# Reshaping a nanobody against a tail assembly chaperone

The starting design is a 121-residue nanobody (VHH) that the calculation cannot place with confidence on its target, a tail assembly chaperone from Xanthomonadaceae (possibly one domain of it). All structures and binding effects here are a model's presumably reasonable guesses, and none has been measured.

Target sequence: MARIKLLKTRTVVRPCELTQFDEDGKAHQFKVRIRFVVISREQWEAMTNSDDDRLLYDVVVDRIEDEIEGDDGSVLTPEDAKAAIRGDLSLTAQVVDHFMELNFGAAAKNARRSRAR

Starting nanobody: EVQLVESGGGLVQPGGSLRLSCAASGSTFIYADLAWYRQAPGKGRELVAGIDFLGDTKYADSVKGRFTISRDNAKNTLYLQMNSLRPEDTAVYYCAFGDLRILKIRSYDYWGQGTLVTVSS

Modelled complex:
Amino acid sequence: MARIKLLKTRTVVRPCELTQFDEDGKAHQFKVRIRFVVISREQWEAMTNSDDDRLLYDVVVDRIEDEIEGDDGSVLTPEDAKAAIRGDLSLTAQVVDHFMELNFGAAAKNARRSRAR
Amino acid sequence: EVQLVESGGGLVQPGGSLRLSCAASGSTFIYADLAWYRQAPGKGRELVAGIDFLGDTKYADSVKGRFTISRDNAKNTLYLQMNSLRPEDTAVYYCAFGDLRILKIRSYDYWGQGTLVTVSS
């Protein structure tokens, strides 16, 4: 029998504005609600002090909560939407930026302002 | 594409000091984990010091108390202050950069060309 769970995984839905450039270099912005896994300080330290070789996107993105159209006009399932974004490095970086702001906002700003010596 | 350029290496006597710098272009340090590695001739590459995007540091036991890693995110520059240098610190020192937004949690995908540090009488 498994041990009693000590903590429930917490997720938070965040509306994210993403930018994608077409072949002509024109920017297209869209909003999508993304469910992120909240990472505690202890969880972060454990992951970053281990041999964890997963992409951060794969760890912190739980689900794309809105329907997204694919290239052929079809509506992607949540899993296909998550995979489509993962395949685009610019979109993946933007999604992780939203996670970092959500999860580490004040700490990330403090590190930027801090003159760490 | 991220490019990293190390500088500050050279010849120094035992007990001396050097300060290494690593300037980055093509990305920002804000969401980056950074590190210094070194490789002596005929040996494997080893971690010297690391600093994560939150500013938390770690050091190899062999350099604790003598070396200090720091970062200046506004200048996109990583530093390694090396004091009380010993002949066994002789190595090529490499800057490593891991972009947390697109990279594995515990990986560095971008590396500099290295700067040679020689500690000899």

Residues are numbered sequentially along each chain, without an antibody numbering scheme. Each round edits the best design so far, called the reference, and is compared with it.

## The binder's CDR1 and CDR3 loops

What does Y31->F do in CDR1? Predicted affinity falls. The edit keeps the aromatic ring and removes its hydroxyl, but neither version has a reliable placement, so contacts cannot explain the difference. The starting design remains the reference.

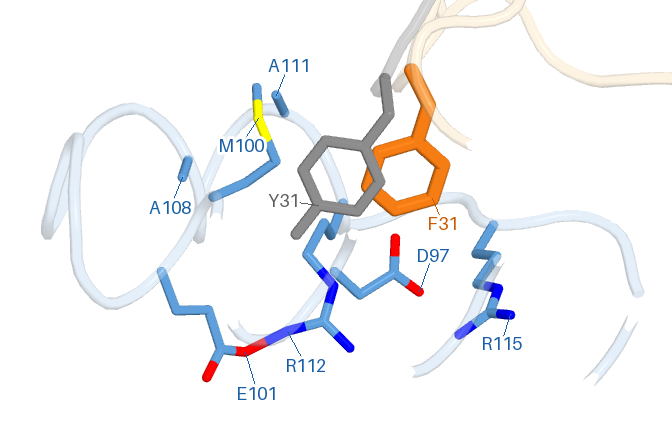
Y31->F with target D97, M100, E101 and A108, showing the old side chain in gray, the new one in orange and target residues in blue. The close-ups each come from a single predicted structure, whose polar contacts are dashed; the discussion ignores those that don't recur across predictions.

How does I102->L + I105->L fare in CDR3? The pair is computed to be unfavorable. Both side chains stay hydrophobic, with their branch points moved farther from the backbone. The binder's position remains uncertain, leaving no structural explanation.

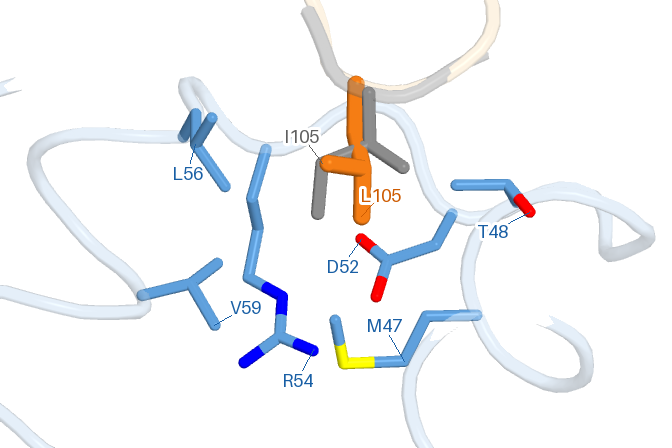
I105->L with target M47, T48, D52, R54 and L56.

What about Y31->D + R106->Q, one edit in each loop? The calculation disfavors it. Adding an acid and removing a base makes the binder more negative, but there is still no settled complex in which to judge either change.

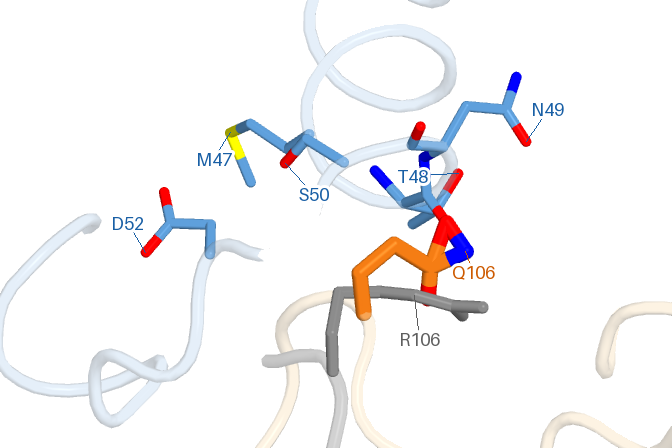
R106->Q with target M47, T48, N49, S50 and D52.

What follows from K104->P + R106->G in CDR3? Predicted affinity rises, and this design becomes the reference. A confident placement emerges, with binder P104 resting against D53 and L55 in a target loop, while binder G106 makes no consistent contact. Proline restricts the backbone and glycine permits unusual turns, so together they may help CDR3 fit this loop. Neither can be credited alone.

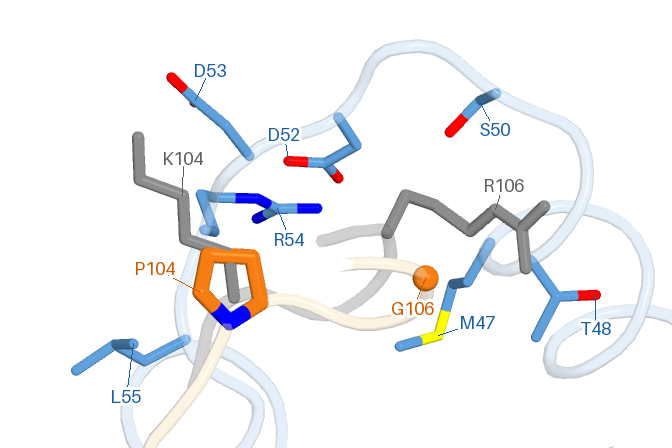
K104->P + R106->G with target D52, D53, R54 and L55.

How does CDR1 take Y31->L? The edit is computed to be unfavorable. In the reference, the binder's tyrosine lies against target D97, M100 and A108; with leucine, the placement becomes uncertain again. A broad, flat ring probably covers this helical surface better than a smaller branched side chain.

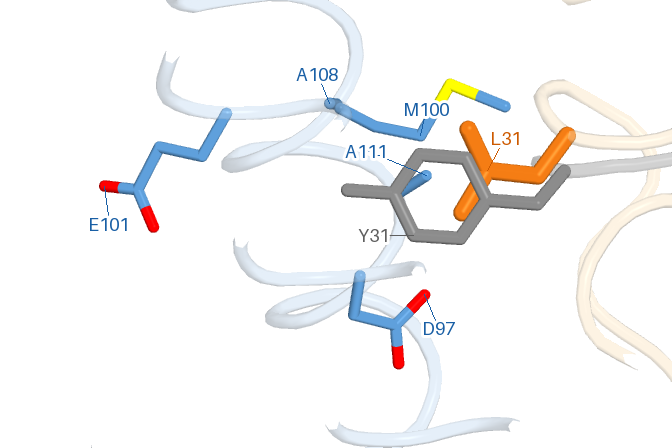
Y31->L with target D97, M100, E101 and A108.

What comes of F29->Q + G98->R, in CDR1 and CDR3? The calculation favors the pair, and both edits are carried forward. Binder position 29 has no lasting target contact before or after, whereas the new R98 reaches out to hydrogen-bond with the backbone of target T48, something glycine has no side chain to do.

Elsewhere, binder K58 gains a hydrogen bond to target N49, and binder I105 settles against target D52 and forms a backbone-to-backbone hydrogen bond with target R54. The arginine may help seat the binder, though this round cannot separate the two edits.

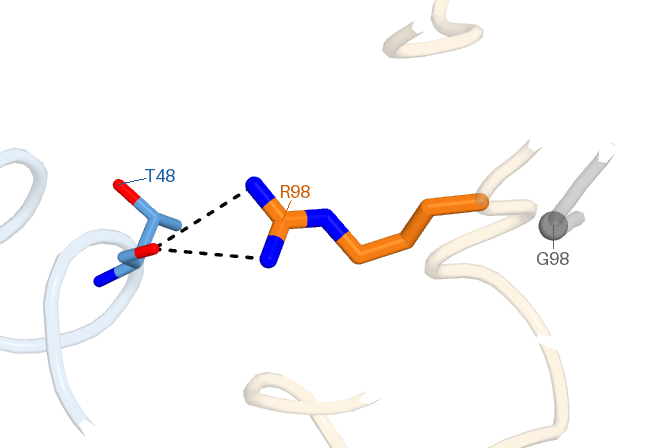
G98->R with target T48.

## CDR2 and its neighboring loops

Does L54->K in CDR2 matter? Predicted affinity is about the same, and the reference stays. The binder's lysine keeps leucine's contact with target F104 and also reaches target A107, plausibly using the hydrocarbon part of its chain. Binder Y31 gains a hydrogen bond to target E101, while binder D56 loses its salt bridge to target R41. These changes may offset each other.

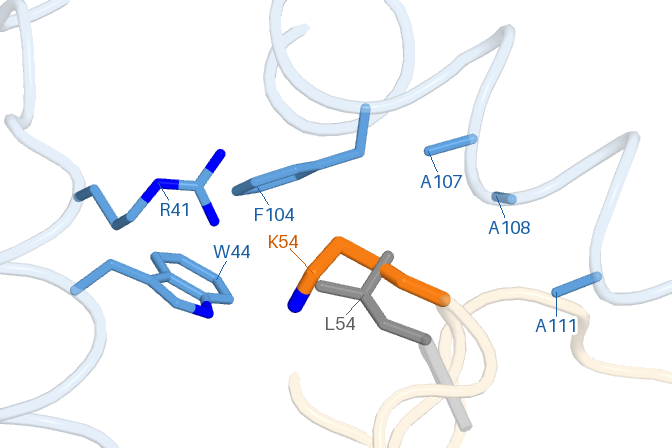
L54->K with target R41, F104, A107 and A108.

What is the effect of R101->P in CDR3? Predicted affinity falls. The binder's arginine lies along target A93 and V96 and forms a salt bridge with target D97. Proline keeps the nonpolar contacts but has no charge to offer the acid. That loss is a likely cost, and the constrained backbone may add to it.

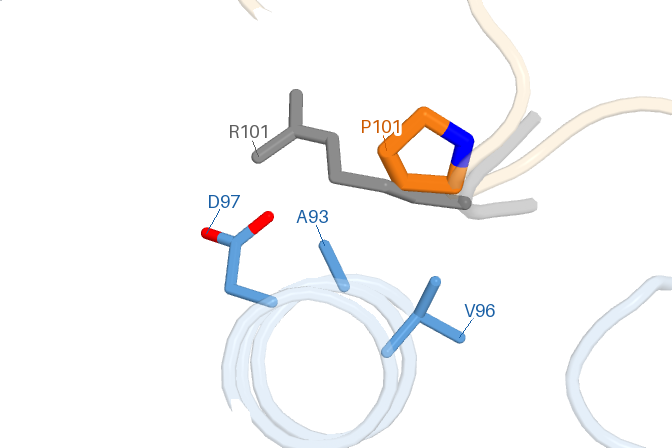
R101->P with target A93, V96 and D97.

How does CDR3 respond to P104->K + I105->F? The pair is strongly disfavored by the calculation, and the binder loses its defined position. In the reference, binder P104 touches target D53 and L55, while binder I105 nestles among target M47, T48, D52, R54, L55 and L56. Restoring lysine may loosen the loop, or phenylalanine may be too bulky for that site; either or both could be responsible.

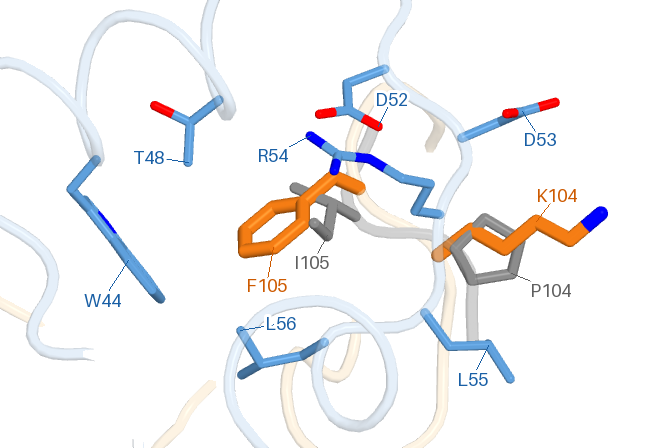
P104->K + I105->F with target T48, D52, D53, R54, L55 and L56.

Where does I30->E + R101->Y, in CDR1 and CDR3, lead? It is computed to be unfavorable. Binder E30 lies against target R112 as isoleucine did, without forming the salt bridge their charges might suggest. Binder Y101 keeps the contacts with target A93 and V96 and meets target D97 through packing and a hydrogen bond. That neutral bond may be a poor substitute for a charged pair, although the glutamate could also contribute.

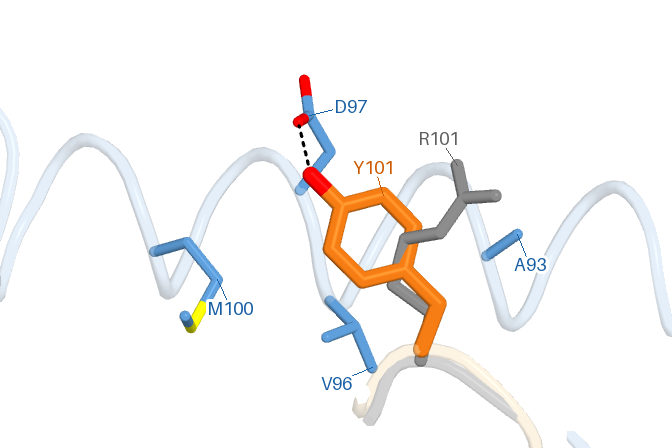
R101->Y with target A93, V96 and D97.

What happens with F53->Y + R101->F, in CDR2 and CDR3? Predicted affinity falls sharply, and no dependable placement survives. Binder F53 normally sits against target W44, M100 and F104, a hydrophobic patch where an added hydroxyl might lack a partner. Phenylalanine at binder position 101 also cannot form a salt bridge with target D97. The loss cannot be divided between them.

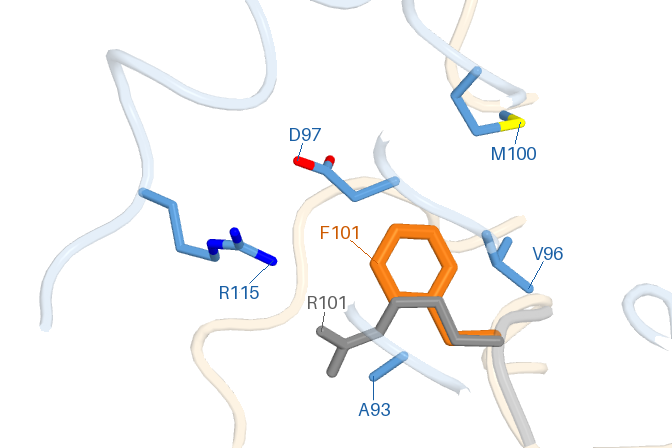
R101->F with target A93, V96, D97 and M100.

And Y31->E + P104->Q, in CDR1 and CDR3? This is computed to be highly unfavorable. The model can no longer position the binder with confidence. The edits remove the tyrosine that covers target M100 and A108 and the proline that meets target D53 and L55. Glutamate may also be unwelcome near the acidic target D97 and E101, though its effect is not isolated.

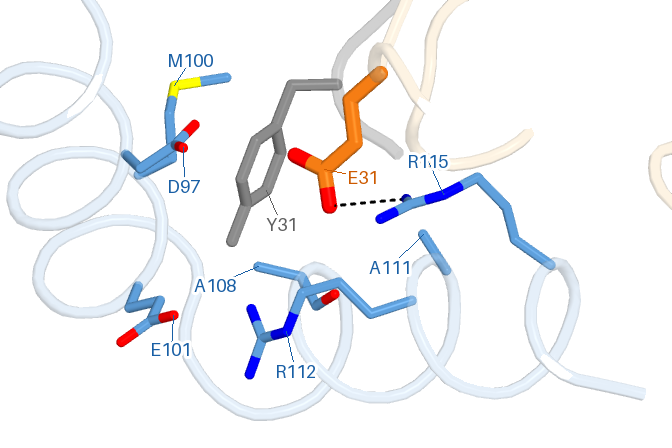
Y31->E with target D97, M100, E101 and A108.

What does G55->K change in CDR2? Predicted affinity is essentially unchanged, and the edit is not kept. Neither glycine nor lysine holds a contact with the target, which suggests that this binder position has room for a side chain but little use for this one.

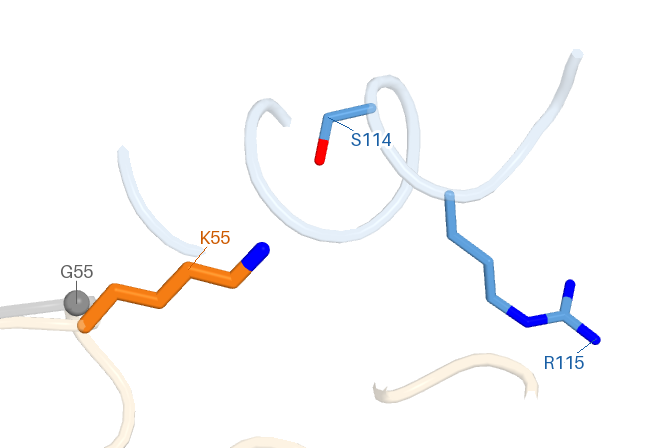
G55->K with target S114 and R115.

## The target's helical face and adjoining loop

How does L100->Y in CDR3 turn out? Predicted affinity rises sharply, making this the new reference. The binder's leucine touches target W44 and M100. Tyrosine keeps W44, gives up M100 and reaches target T48 and L56, so the longer aromatic side chain appears to fill the space beside the tryptophan better.

CDR1 also engages more closely: binder Q29 hydrogen-bonds to target D97, and binder Y31 both leans on and hydrogen-bonds to target E101. This single edit thus seems to improve the seating of the wider interface.

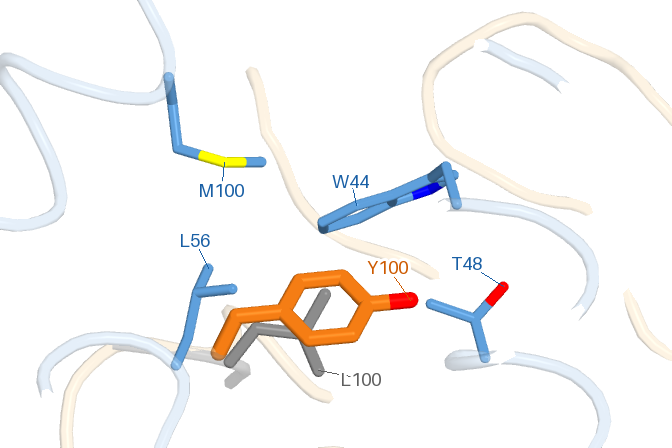
L100->Y with target W44, T48, L56 and M100.

What is the result of Y31->R + L54->M, in CDR1 and CDR2? The calculation disfavors it. Binder Y31 spans target M100, E101, F104, G105 and A108, whereas arginine only grazes M100 and E101 and loses the hydrogen bond, despite a charge that complements E101. At binder position 54, methionine trades target A107 and A108 for F104.

Binder I102 gains contact with target L89, but the binder's Q29 bond to target D97 and its I30 contact with target R112 disappear. A weakened CDR1 grip is a plausible cause, though methionine may share the blame.

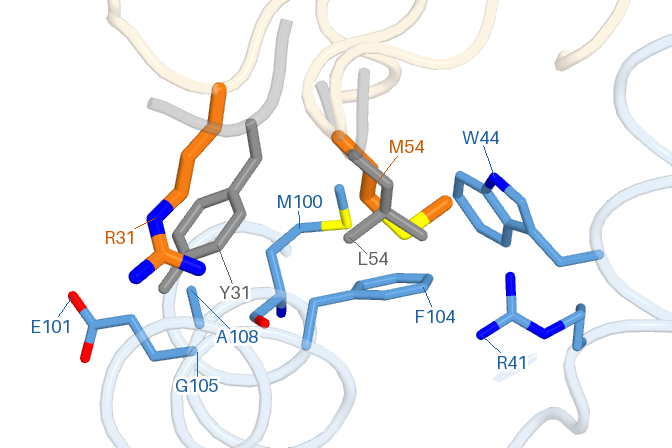
Y31->R + L54->M with target M100, E101, F104, G105 and A108.

How does F53->W + I102->P fare across CDR2 and CDR3? Predicted affinity drops steeply. The binder's larger ring keeps target M100, F104 and A108 but loses W44. Binder I102 only brushes target L55, L89, T92 and A93, and proline brushes L55 alone. Binder Y31 shifts from target E101 to D97, and binder Q29 loses its bond to D97. An oversized ring or a bent CDR3 could each unsettle the fit.

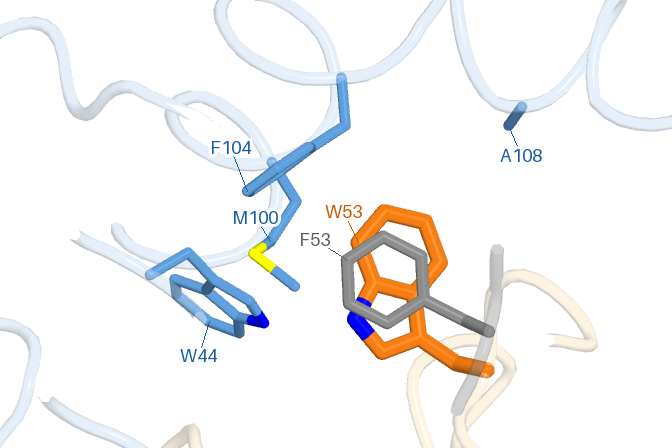
F53->W with target W44, M100, F104 and A108.

What do F53->I + K58->V do within CDR2? Together they are computed to be unfavorable. Isoleucine still meets target W44, M100 and F104 but misses A108. Valine cannot make lysine's hydrogen bond to target N49 and scarcely reaches it. Binder L54 also comes away from target A107 and A108. Both shorter side chains may contribute to a looser CDR2.

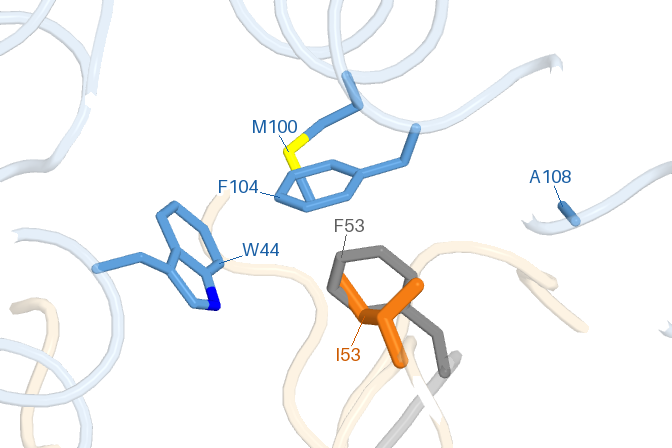
F53->I with target W44, M100, F104 and A108.

What about I105->L on its own in CDR3? Predicted affinity falls. The binder's leucine preserves the backbone hydrogen bond with target R54 and the contacts with target M47, D52, R54 and L56, but loses T48 and L55. Since the two side chains are isomers, shape is the likely explanation: isoleucine's branch next to the backbone seems to fit this site more fully.

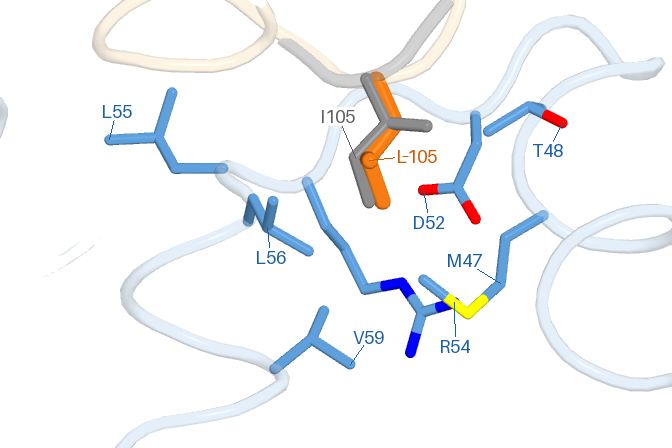
I105->L with target M47, T48, R54, L55 and L56.

How does D56->E + R101->M, in CDR2 and CDR3, come out? It is strongly disfavored by the calculation. Binder D56 forms a salt bridge with target R41, despite the like charge of target E45 nearby; the longer glutamate holds no contact. Binder R101 touches only target A93 in this reference, and methionine adds target V96 and D97.

Meanwhile, binder Y31 switches its hydrogen bond from target E101 to D97 and stops packing on E101, while binder Q29 loses its bond to D97. The extra packing by methionine apparently cannot make up for the lost salt bridge and rearranged CDR1, though the edits are not separated.

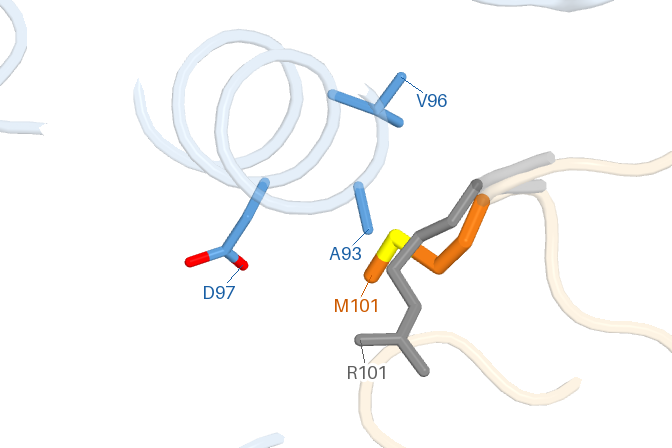
R101->M with target A93, V96 and D97.

## The whole interface

The best design carries F29->Q + G98->R + L100->Y + K104->P + R106->G. Its predicted affinity is far above that of the start, and its interface is modelled with confidence.

Final nanobody: EVQLVESGGGLVQPGGSLRLSCAASGSTQIYADLAWYRQAPGKGRELVAGIDFLGDTKYADSVKGRFTISRDNAKNTLYLQMNSLRPEDTAVYYCAFRDYRILPIGSYDYWGQGTLVTVSS

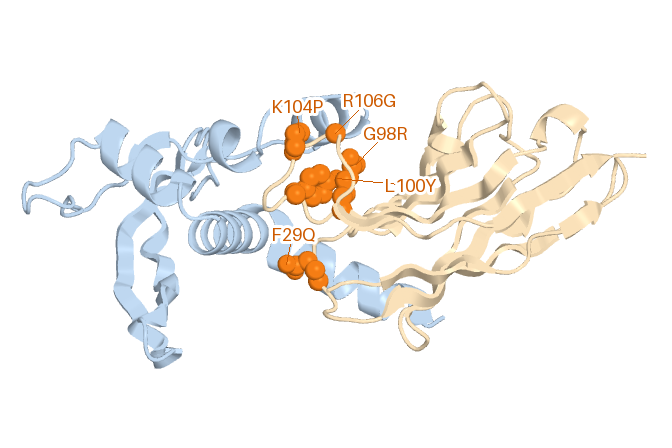
The final complex, with the target in pale blue, the binder in pale orange and side chains that differ from the start as orange spheres.

What does this target want from a binder? The predictions favor well-fitted aromatic rings on its helical face. Binder Y100 covers target W44, T48 and L56, and is the clearest single gain. Binder F53 sits on target W44, M100, F104 and A108. Binder Y31 offers both a ring for the surface around target M100 and a hydroxyl for target E101.

At the target loop from D52 to L55, the predictions favor the binder's P104, I105 and G106: a constrained turn, a hydrophobic side chain branched near the backbone, and a glycine that in the final model makes a backbone hydrogen bond with target D52.

Polar side chains of suitable reach complete the modelled interface, pairing binder Q29 with target D97, binder D56 with target R41, binder K58 with target N49 and binder R98 with the backbone of target T48. Arginine is also preferred at binder position 101, although its salt bridge is absent from the final model.

The calculations argue against replacing binder Y31 or R101, or swapping I105 for even its isomer. Changes to binder F53, D56, K58 and P104 also look risky, on evidence from paired edits only. Lysine at binder position 54 or 55 is tolerated but brings no predicted gain.